User: The target is a MOSC domain-containing protein.

Target sequence: MTDGVSTALDTNGEGAVAQAPASTMAGSIAGIARHARAKSPMEVIDDVEITIEAGLHGDFRGRVKPGGKGRRQVTLLERGDWDAAMAEVGRDIPWYERRANLLVDSFDLPQIPGTRLRIGADVVLEVTRHTDPCDRMDALAPGLFAALTPDWRGGACTRVLMGGRIAVGDEIRIEEP

Starting binder: NSEERAEELLKRYAYELRMIAQGDDFALMKLVRRLVREVPDENEEVWNAFYNQLSPENRERFDELREFFREEHRRQ

The two are predicted to dock like this:
């Protein structure tokens, strides 16, 4: 398909399933979790304020530390990546045991640092790096560290560019700078 | 070698292949997008290994998505 790749291509495959899914750049927030202190259990919640200074309200890790770069204020995990890791290790562990802040559904998290993600009307996050699993994941389930290592399955770290309130069900989408 | 790479990738994406067999179109789209990034287009052994796992209906969709994401990848 040469210049037929333009919109005029439409004579080719136009009434068929030739097109990508309605959106390859948008999904939804499926879960929100935080923890008040370093070893406390994750608290699953339905909505939360996010700020540039602190990440998720009430979350221990989200504050930008003195001298720190704030690269891990809000962490995101794809439902499909967690489910694939669970299938690989033969377990059914809740996603928040990964200790991520946001579970996303139907959303292929970008693996390019600097990419901006918009959640709902107000919140903008910037991807900074893969949330590398630590070897303590094997304490949760044998083989989990390895299962989370490929292809950013461990999730993405972000910093907050614009704050606001988010809720489960909100749209998440890739935003052009 | 291409056979070894195909076996490795089929194991990595085994869960997604099961979801695709159950009708999960997002899983199919994500799989193809990831393969376009990882697998050279000329490596037919890997591409055929995935194609051969799919139902006839999903094969048609796979080919469409492969072309779509090949074009998207080229622009990046």
């Amino acid at each position: 398909m040469t210049d037929g790749v333009s919109t005029a291509l439409d004579t080719n495959g136009e009434g068929a399933v030739a097109q990508a899914p309605a959106s390859t750049m948008a999904g939804s927030i499926a879960g929100i979790a935080r923890h008040a202190r370093a070893k406390s259990p994750m608290e699953v919640i339905d909505d939360v304020e996010i700020t540039i200074e602190a990440g998720l309200h009430g979350d221990f890790r989200g504050r930008v530390k003195p001298g720190g770069k704030g690269r891990r204020q809000v962490t995101l995990l794809e439902r499909g990546d967690w489910d694939a890791a669970m299938a690989e290790v033969g377990r059914d562990i809740p996603w928040y045991e990964r200790r991520a802040n946001l579970l996303v559904d139907s959303f292929d998290l970008p693996q390019i640092p600097g990419t901006r993600l918009r959640i709902g009307a107000d919140v903008v996050l910037e991807v900074t790096r893969h949330t590398d699993p630590c070897d303590r994941m094997d304490a949760l389930a044998p083989g989990l560290f390895a299962a989370l290592t490929p292809d950013w399955r461990g999730g993405a770290c972000t910093r907050v560019l614009m704050g606001g309130r988010i809720a489960v069900g909100d749209e998440i989408r890739i935003e052009e700078p | 070698n291409s056979e070894e790479r195909a076996e490795e990738l089929l194991k990595r994406y085994a869960y997604e292949l099961r979801m695709i067999a159950q009708g999960d179109d997002f899983a199919l789209m994500k799989l193809v997008r990831r393969l376009v990034r990882e697998v050279p287009d000329e490596n037919e052994e890997v591409w055929n290994a995935f194609y051969n796992q799919l139902s006839p209906e999903n094969r048609e969709r796979f080919d469409e998505l492969r072309e779509f994401f090949r074009e998207e990848h080229r622009r990046q």

All structures and outcomes here are model predictions, untested by experiment.

Classify the effect of F26R/K30L on binding as increased, decreased or unchanged.

Advisor: Greatly decreased, by prediction, with no reliable binding pose. On the binder's second helix, Phe26 lies against target Ser106, Phe107 and Asp108, while Lys30 forms salt bridges with target Glu78 and Asp81. This design gives up both an aromatic ring and a complementary charge.

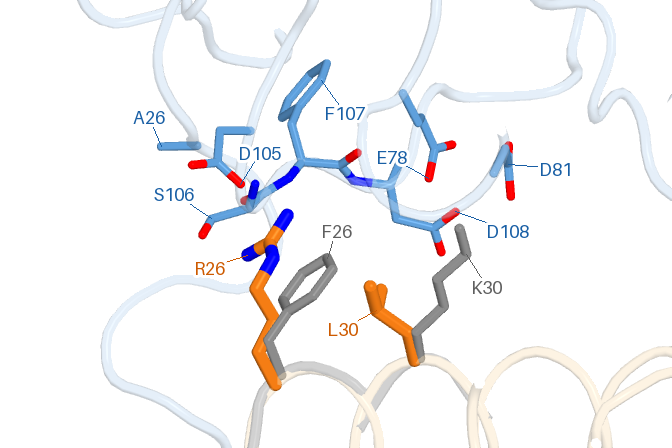
F26R/K30L overlaid on the parent pose near target Glu78, Asp81 and Phe107, with old side chains gray, new ones orange and target residues blue. Only one of the repeated predictions is pictured each time, with dashes for its possible hydrogen bonds; the text goes by what most predictions agree on, which may be fewer bonds.

User: Does Y15N/R34H hurt or help?

Advisor: It is predicted to hurt badly, leaving the pose uncertain. Binder Tyr15, on the first helix, covers target Asp83, Ala84 and Ala87, and Arg34 pairs with target Glu78, Asp108 and Asp151. Asparagine offers less surface, and histidine is mostly uncharged.

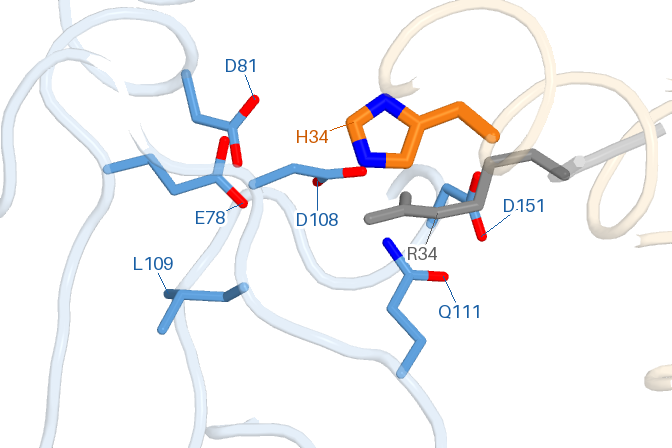
R34H near target Glu78, Asp108 and Asp151.

User: What's F26L/E72R likely to do to binding?

Advisor: It is predicted to diminish it sharply; no convincing complex emerges. Binder Glu72 only grazes target Thr24, so I suspect the loss of Phe26's broad ring, which leucine may not replace.

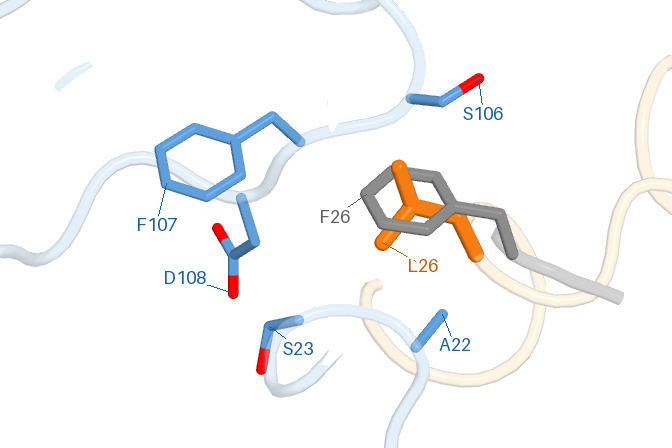
F26L near target Ser106, Phe107 and Asp108.

User: If built, would Y51R/E64K beat the parent sequence?

Advisor: By prediction, most likely yes, so both substitutions carry forward. The binder shifts, and Lys64, on its fourth helix, brushes target Asp10. Neither old residue nor the new Arg51 touches the target consistently, so the contacts explain little.

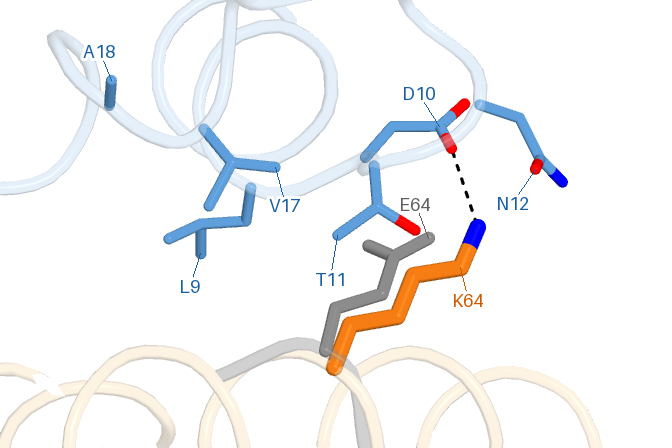
E64K near target Asp10 and Ala18.

User: Does R34A/L65F reduce affinity?

Advisor: No, predicted affinity increases, and this becomes the parent sequence. Binder position 34 trades its salt bridges for a faint touch on target Asp151, while 65 has no persistent contact before or after. As the pose moves, binder Lys30 gains target Asp108, and Arg37 reaches target Gln111 and Asp151. Perhaps alanine makes room for these neighbours.

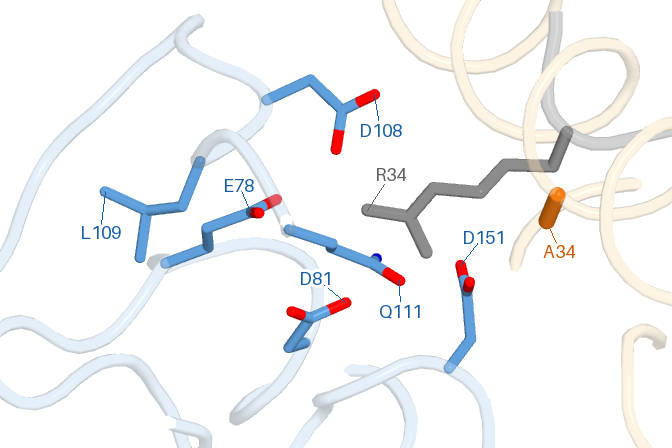
R34A near target Asp108, Gln111 and Asp151.

User: Does the binder bind better with R5L/K64E?

Advisor: No, it is modelled as about the same, so the parent sequence stays. Binder position 5 has no stable contact either way, and 64 merely loosens against target Ala18. Lysine there appears dispensable.

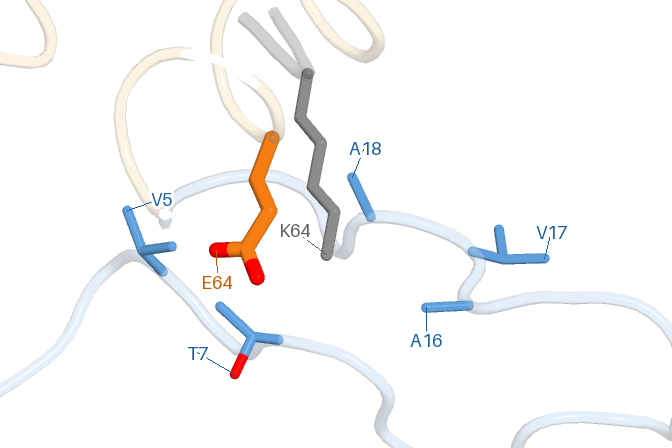
K64E near target Val17 and Ala18.

User: How would you classify R12L/F68E's effect on binding?

Advisor: Increased, by prediction, and both substitutions are kept. Binder Leu12, like arginine, rests on target Pro150 and makes a backbone hydrogen bond to Arg153. Position 68 swaps packing against target Pro21 for a hydrogen bond to Ser23. That bond may help, as may removing a positive charge near target Arg153. The pose shifts too, costing binder Arg37 a salt bridge to target Asp108 and bringing binder Glu38 near the like-charged Asp151.

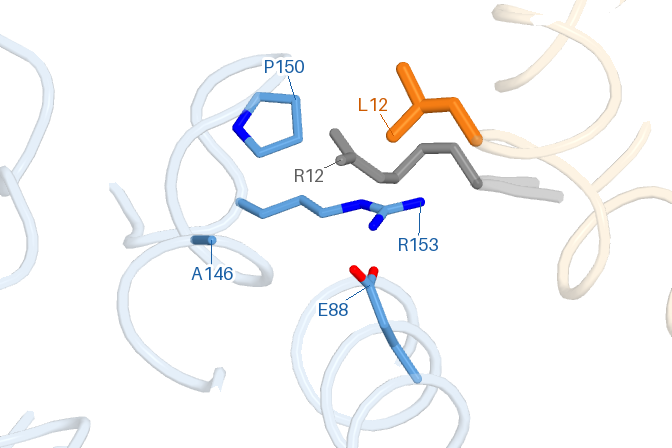
R12L near target Pro150 and Arg153.

User: Say whether R18Y/A34K hurts or helps.

Advisor: It hurts greatly in the model. Binder position 18 loses its light touch on target Ala87. Lys34 bridges to target Asp81 and Asp151, but binder Lys30 loses Asp81, so the lysines may compete.

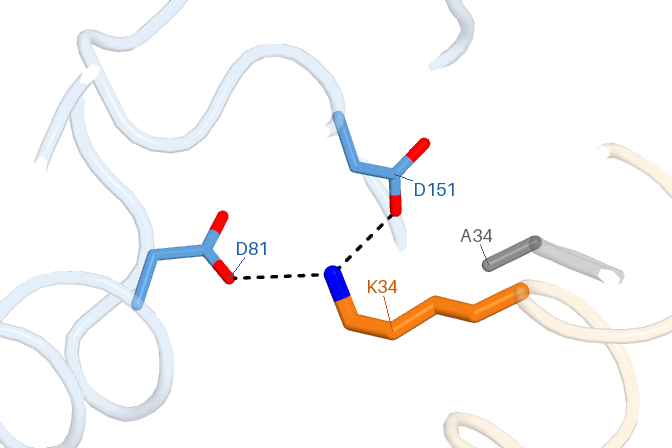
A34K near target Asp81 and Asp151.

User: What's the likely effect of A34L/F69L?

Advisor: Binding is predicted to be much weaker. Binder Leu34 and Tyr13 settle against target Asp151, while binder Arg37 loses its salt bridge there. Binder position 69 moves from target Ser23 to Ala22. Bulk at 34 may again disrupt a neighbour's charge pair.

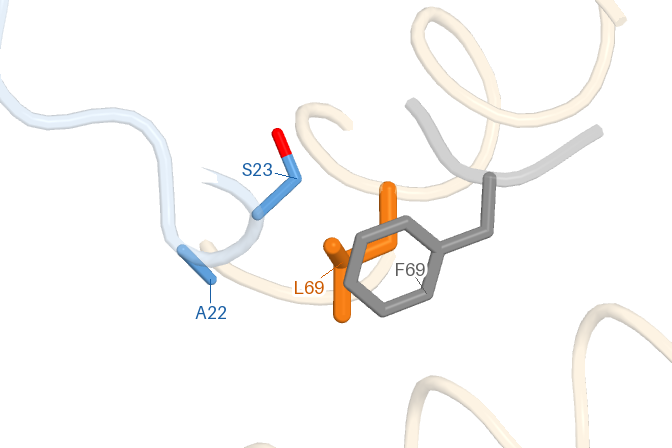
F69L near target Ala22 and Ser23.

User: Would E16L/A34S outperform the parent sequence?

Advisor: Probably not; it is expected to fall far short, with no dependable pose. Binder Glu16 sits near the like-charged target Asp81 but pairs with Arg153, which leucine cannot do. Serine adds just a hydroxyl beside target Asp151, though its share of the loss is unknown.

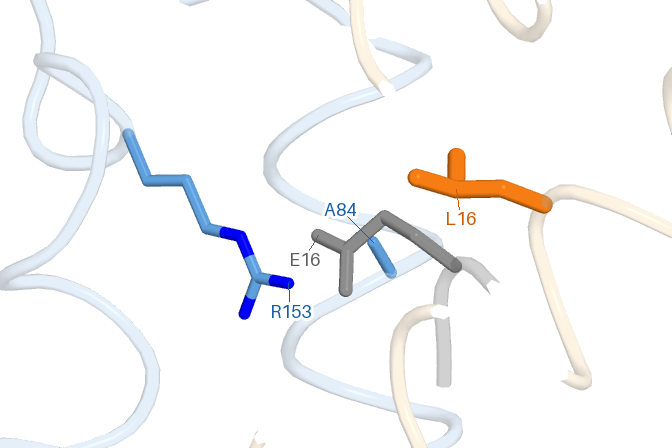
E16L near target Ala84 and Arg153.

User: Does F26N/R37Q lower affinity?

Advisor: Yes, computed affinity falls steeply, and the binder's placement becomes unclear. Asparagine lacks the ring that binder Phe26 sets against target Phe107, and glutamine lacks the charge that binder Arg37 offers target Asp151.

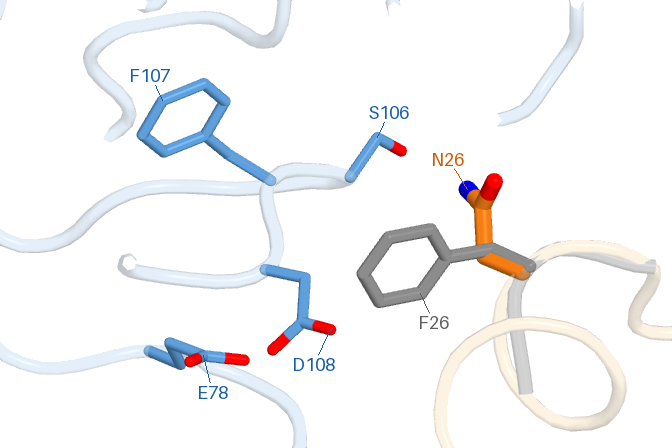
F26N overlaid on the parent pose near target Ser106, Phe107 and Asp108.

User: Is binding better with Y15L/E16Q?

Advisor: No, it is predicted to be far worse, without a credible pose. Both changes look mild, but the binder's first helix gives up its ring against target Ala84 and Ala87 and its charge opposite target Arg153.

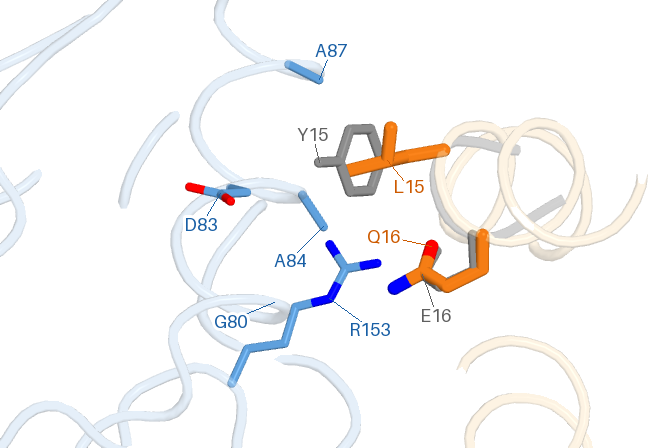
Y15L/E16Q near target Asp83, Ala84, Ala87 and Arg153.

User: Is binding increased, decreased or unchanged by Y13A/E68N?

Advisor: Greatly decreased in the prediction, which cannot place the binder reliably. Binder Tyr13 only skims target Asp151 and Arg153, but might support the binder's fold. Asn68 is shorter than glutamate and may miss target Ser23.

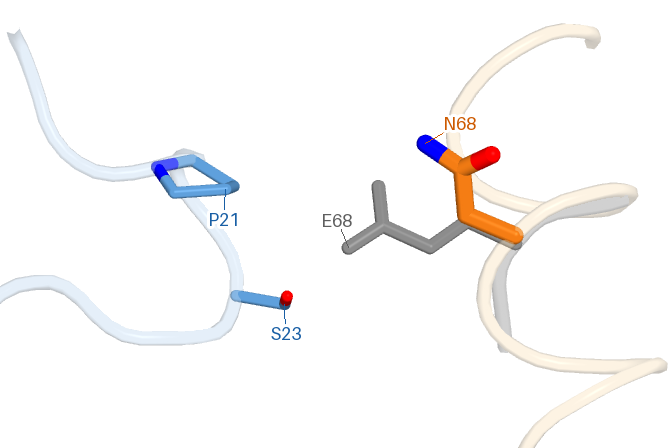
E68N overlaid on the parent pose near target Pro21 and Ser23.

User: Does Y15R/E68Y help or hurt?

Advisor: It is expected to hurt severely, and no trustworthy pose remains. Binder Arg15 could in principle pair with target Asp83, but is probably a poor cover for the nearby alanines. Tyr68 replaces the carboxylate that bonds to target Ser23 with a bulky ring.

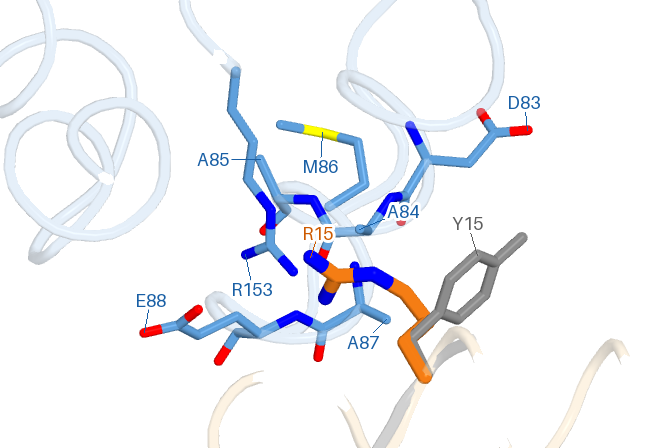
Y15R overlaid on the parent pose near target Asp83, Ala84 and Ala87.

User: What's L12Y/R18Y likely to do?

Advisor: It is predicted to diminish binding. Binder Tyr12 keeps the backbone bond to target Arg153 but loses Pro150, perhaps because a rigid ring fits less well than a flexible chain. Position 18 again loses target Ala87, and binder Met29 picks up target Met25.

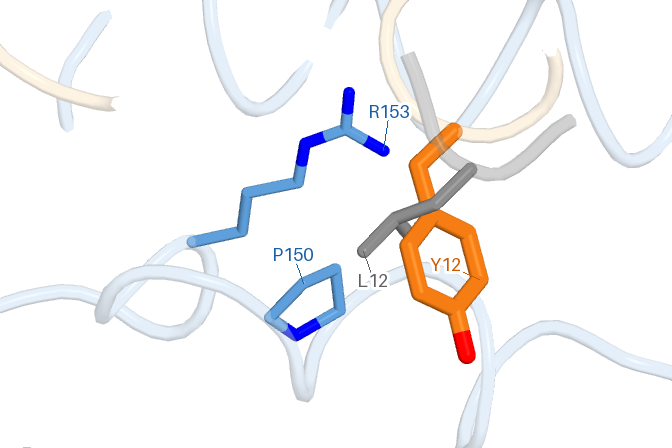
L12Y near target Pro150 and Arg153.

User: Assuming L12R/E68R were built, would it beat the parent sequence?

Advisor: Probably not; it falls short in the model. Binder Arg12 keeps leucine's contacts, while Arg68 loses the bond to target Ser23, making it the more visible suspect. The shifted pose restores binder Arg37's bridge to target Asp108 and moves binder Glu38 from Asp151, apparently without compensating.

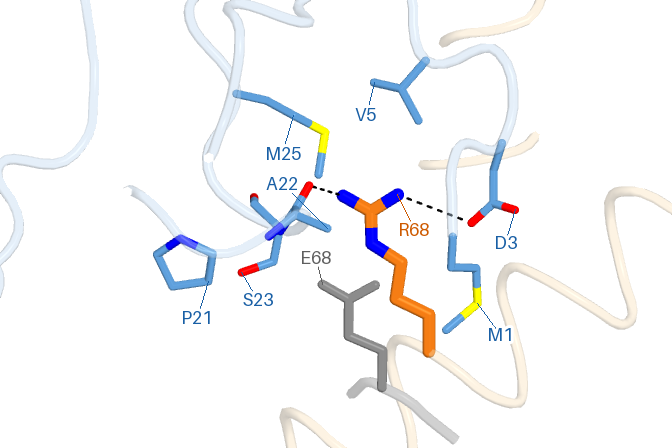
E68R near target Pro21, Ala22 and Ser23.

User: Does Y15F/K30P reduce affinity?

Advisor: Yes, modelled affinity plunges, and the pose is unresolved. Proline removes binder Lys30's salt bridges to target Glu78, Asp81 and Asp108 and probably distorts the helix. That could suffice, so the value of binder Tyr15's hydroxyl remains unknown.

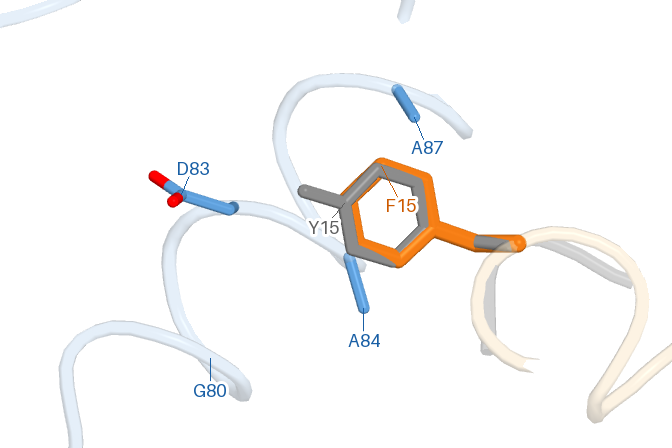
Y15F overlaid on the parent pose near target Asp83, Ala84 and Ala87.

User: Does the binder bind better with F26M/F65I?

Advisor: No, far worse by prediction, with no clear binding arrangement. Methionine is hydrophobic but lacks binder Phe26's flat face against target Ser106 through Asp108. Binder Phe65 has no lasting target contact, though replacing it might disturb the fold.

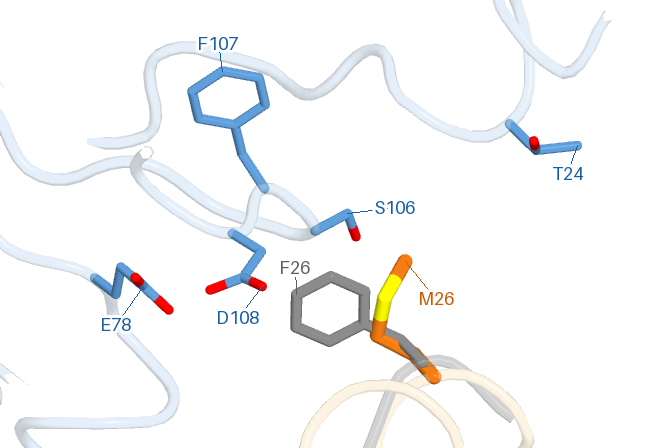
F26M near target Ser106, Phe107 and Asp108.

User: Which design is best overall, and what does this target want?

Advisor: The best carries R12L/R34A/Y51R/E64K/L65F/F68E. It is predicted to bind far better than the starting binder, with a confidently modelled interface.

Final sequence: NSEERAEELLKLYAYELRMIAQGDDFALMKLVRALVREVPDENEEVWNAFRNQLSPENRERFDKFREEFREEHRRQ

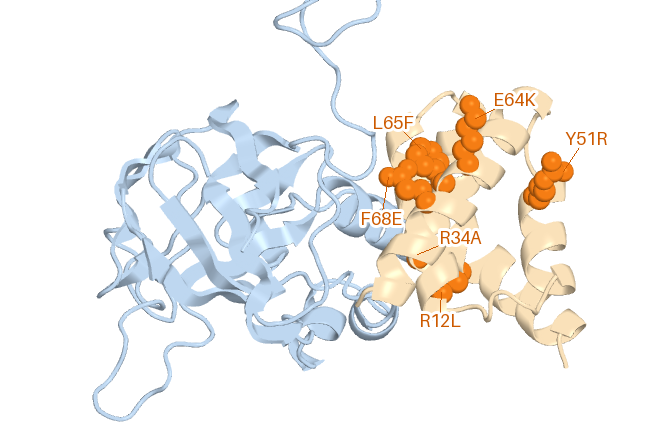
The final complex, with the target pale blue, the binder pale orange and substituted side chains as orange spheres.

Because substitutions come in pairs, individual roles are inferred. The predictions favor binder Phe26 against target Ser106 through Asp108, and Tyr15 against target Asp83, Ala84 and Ala87. Every design replacing either fares far worse.

They also favor positive charge facing the target's acidic patch: binder Lys30 to Glu78, Asp81 and Asp108, Arg33 to Asp108, and Arg37 to Asp151. Alanine suits position 34 in the improved pose, seemingly by leaving its neighbours room. Around the edges, they favor binder Glu16 opposite target Arg153, Leu12 on target Pro150 and Glu68 bonding to target Ser23.

They disfavor stripping those rings or charges, putting proline in the second helix, or crowding position 34, even when the larger side chain makes new salt bridges of its own.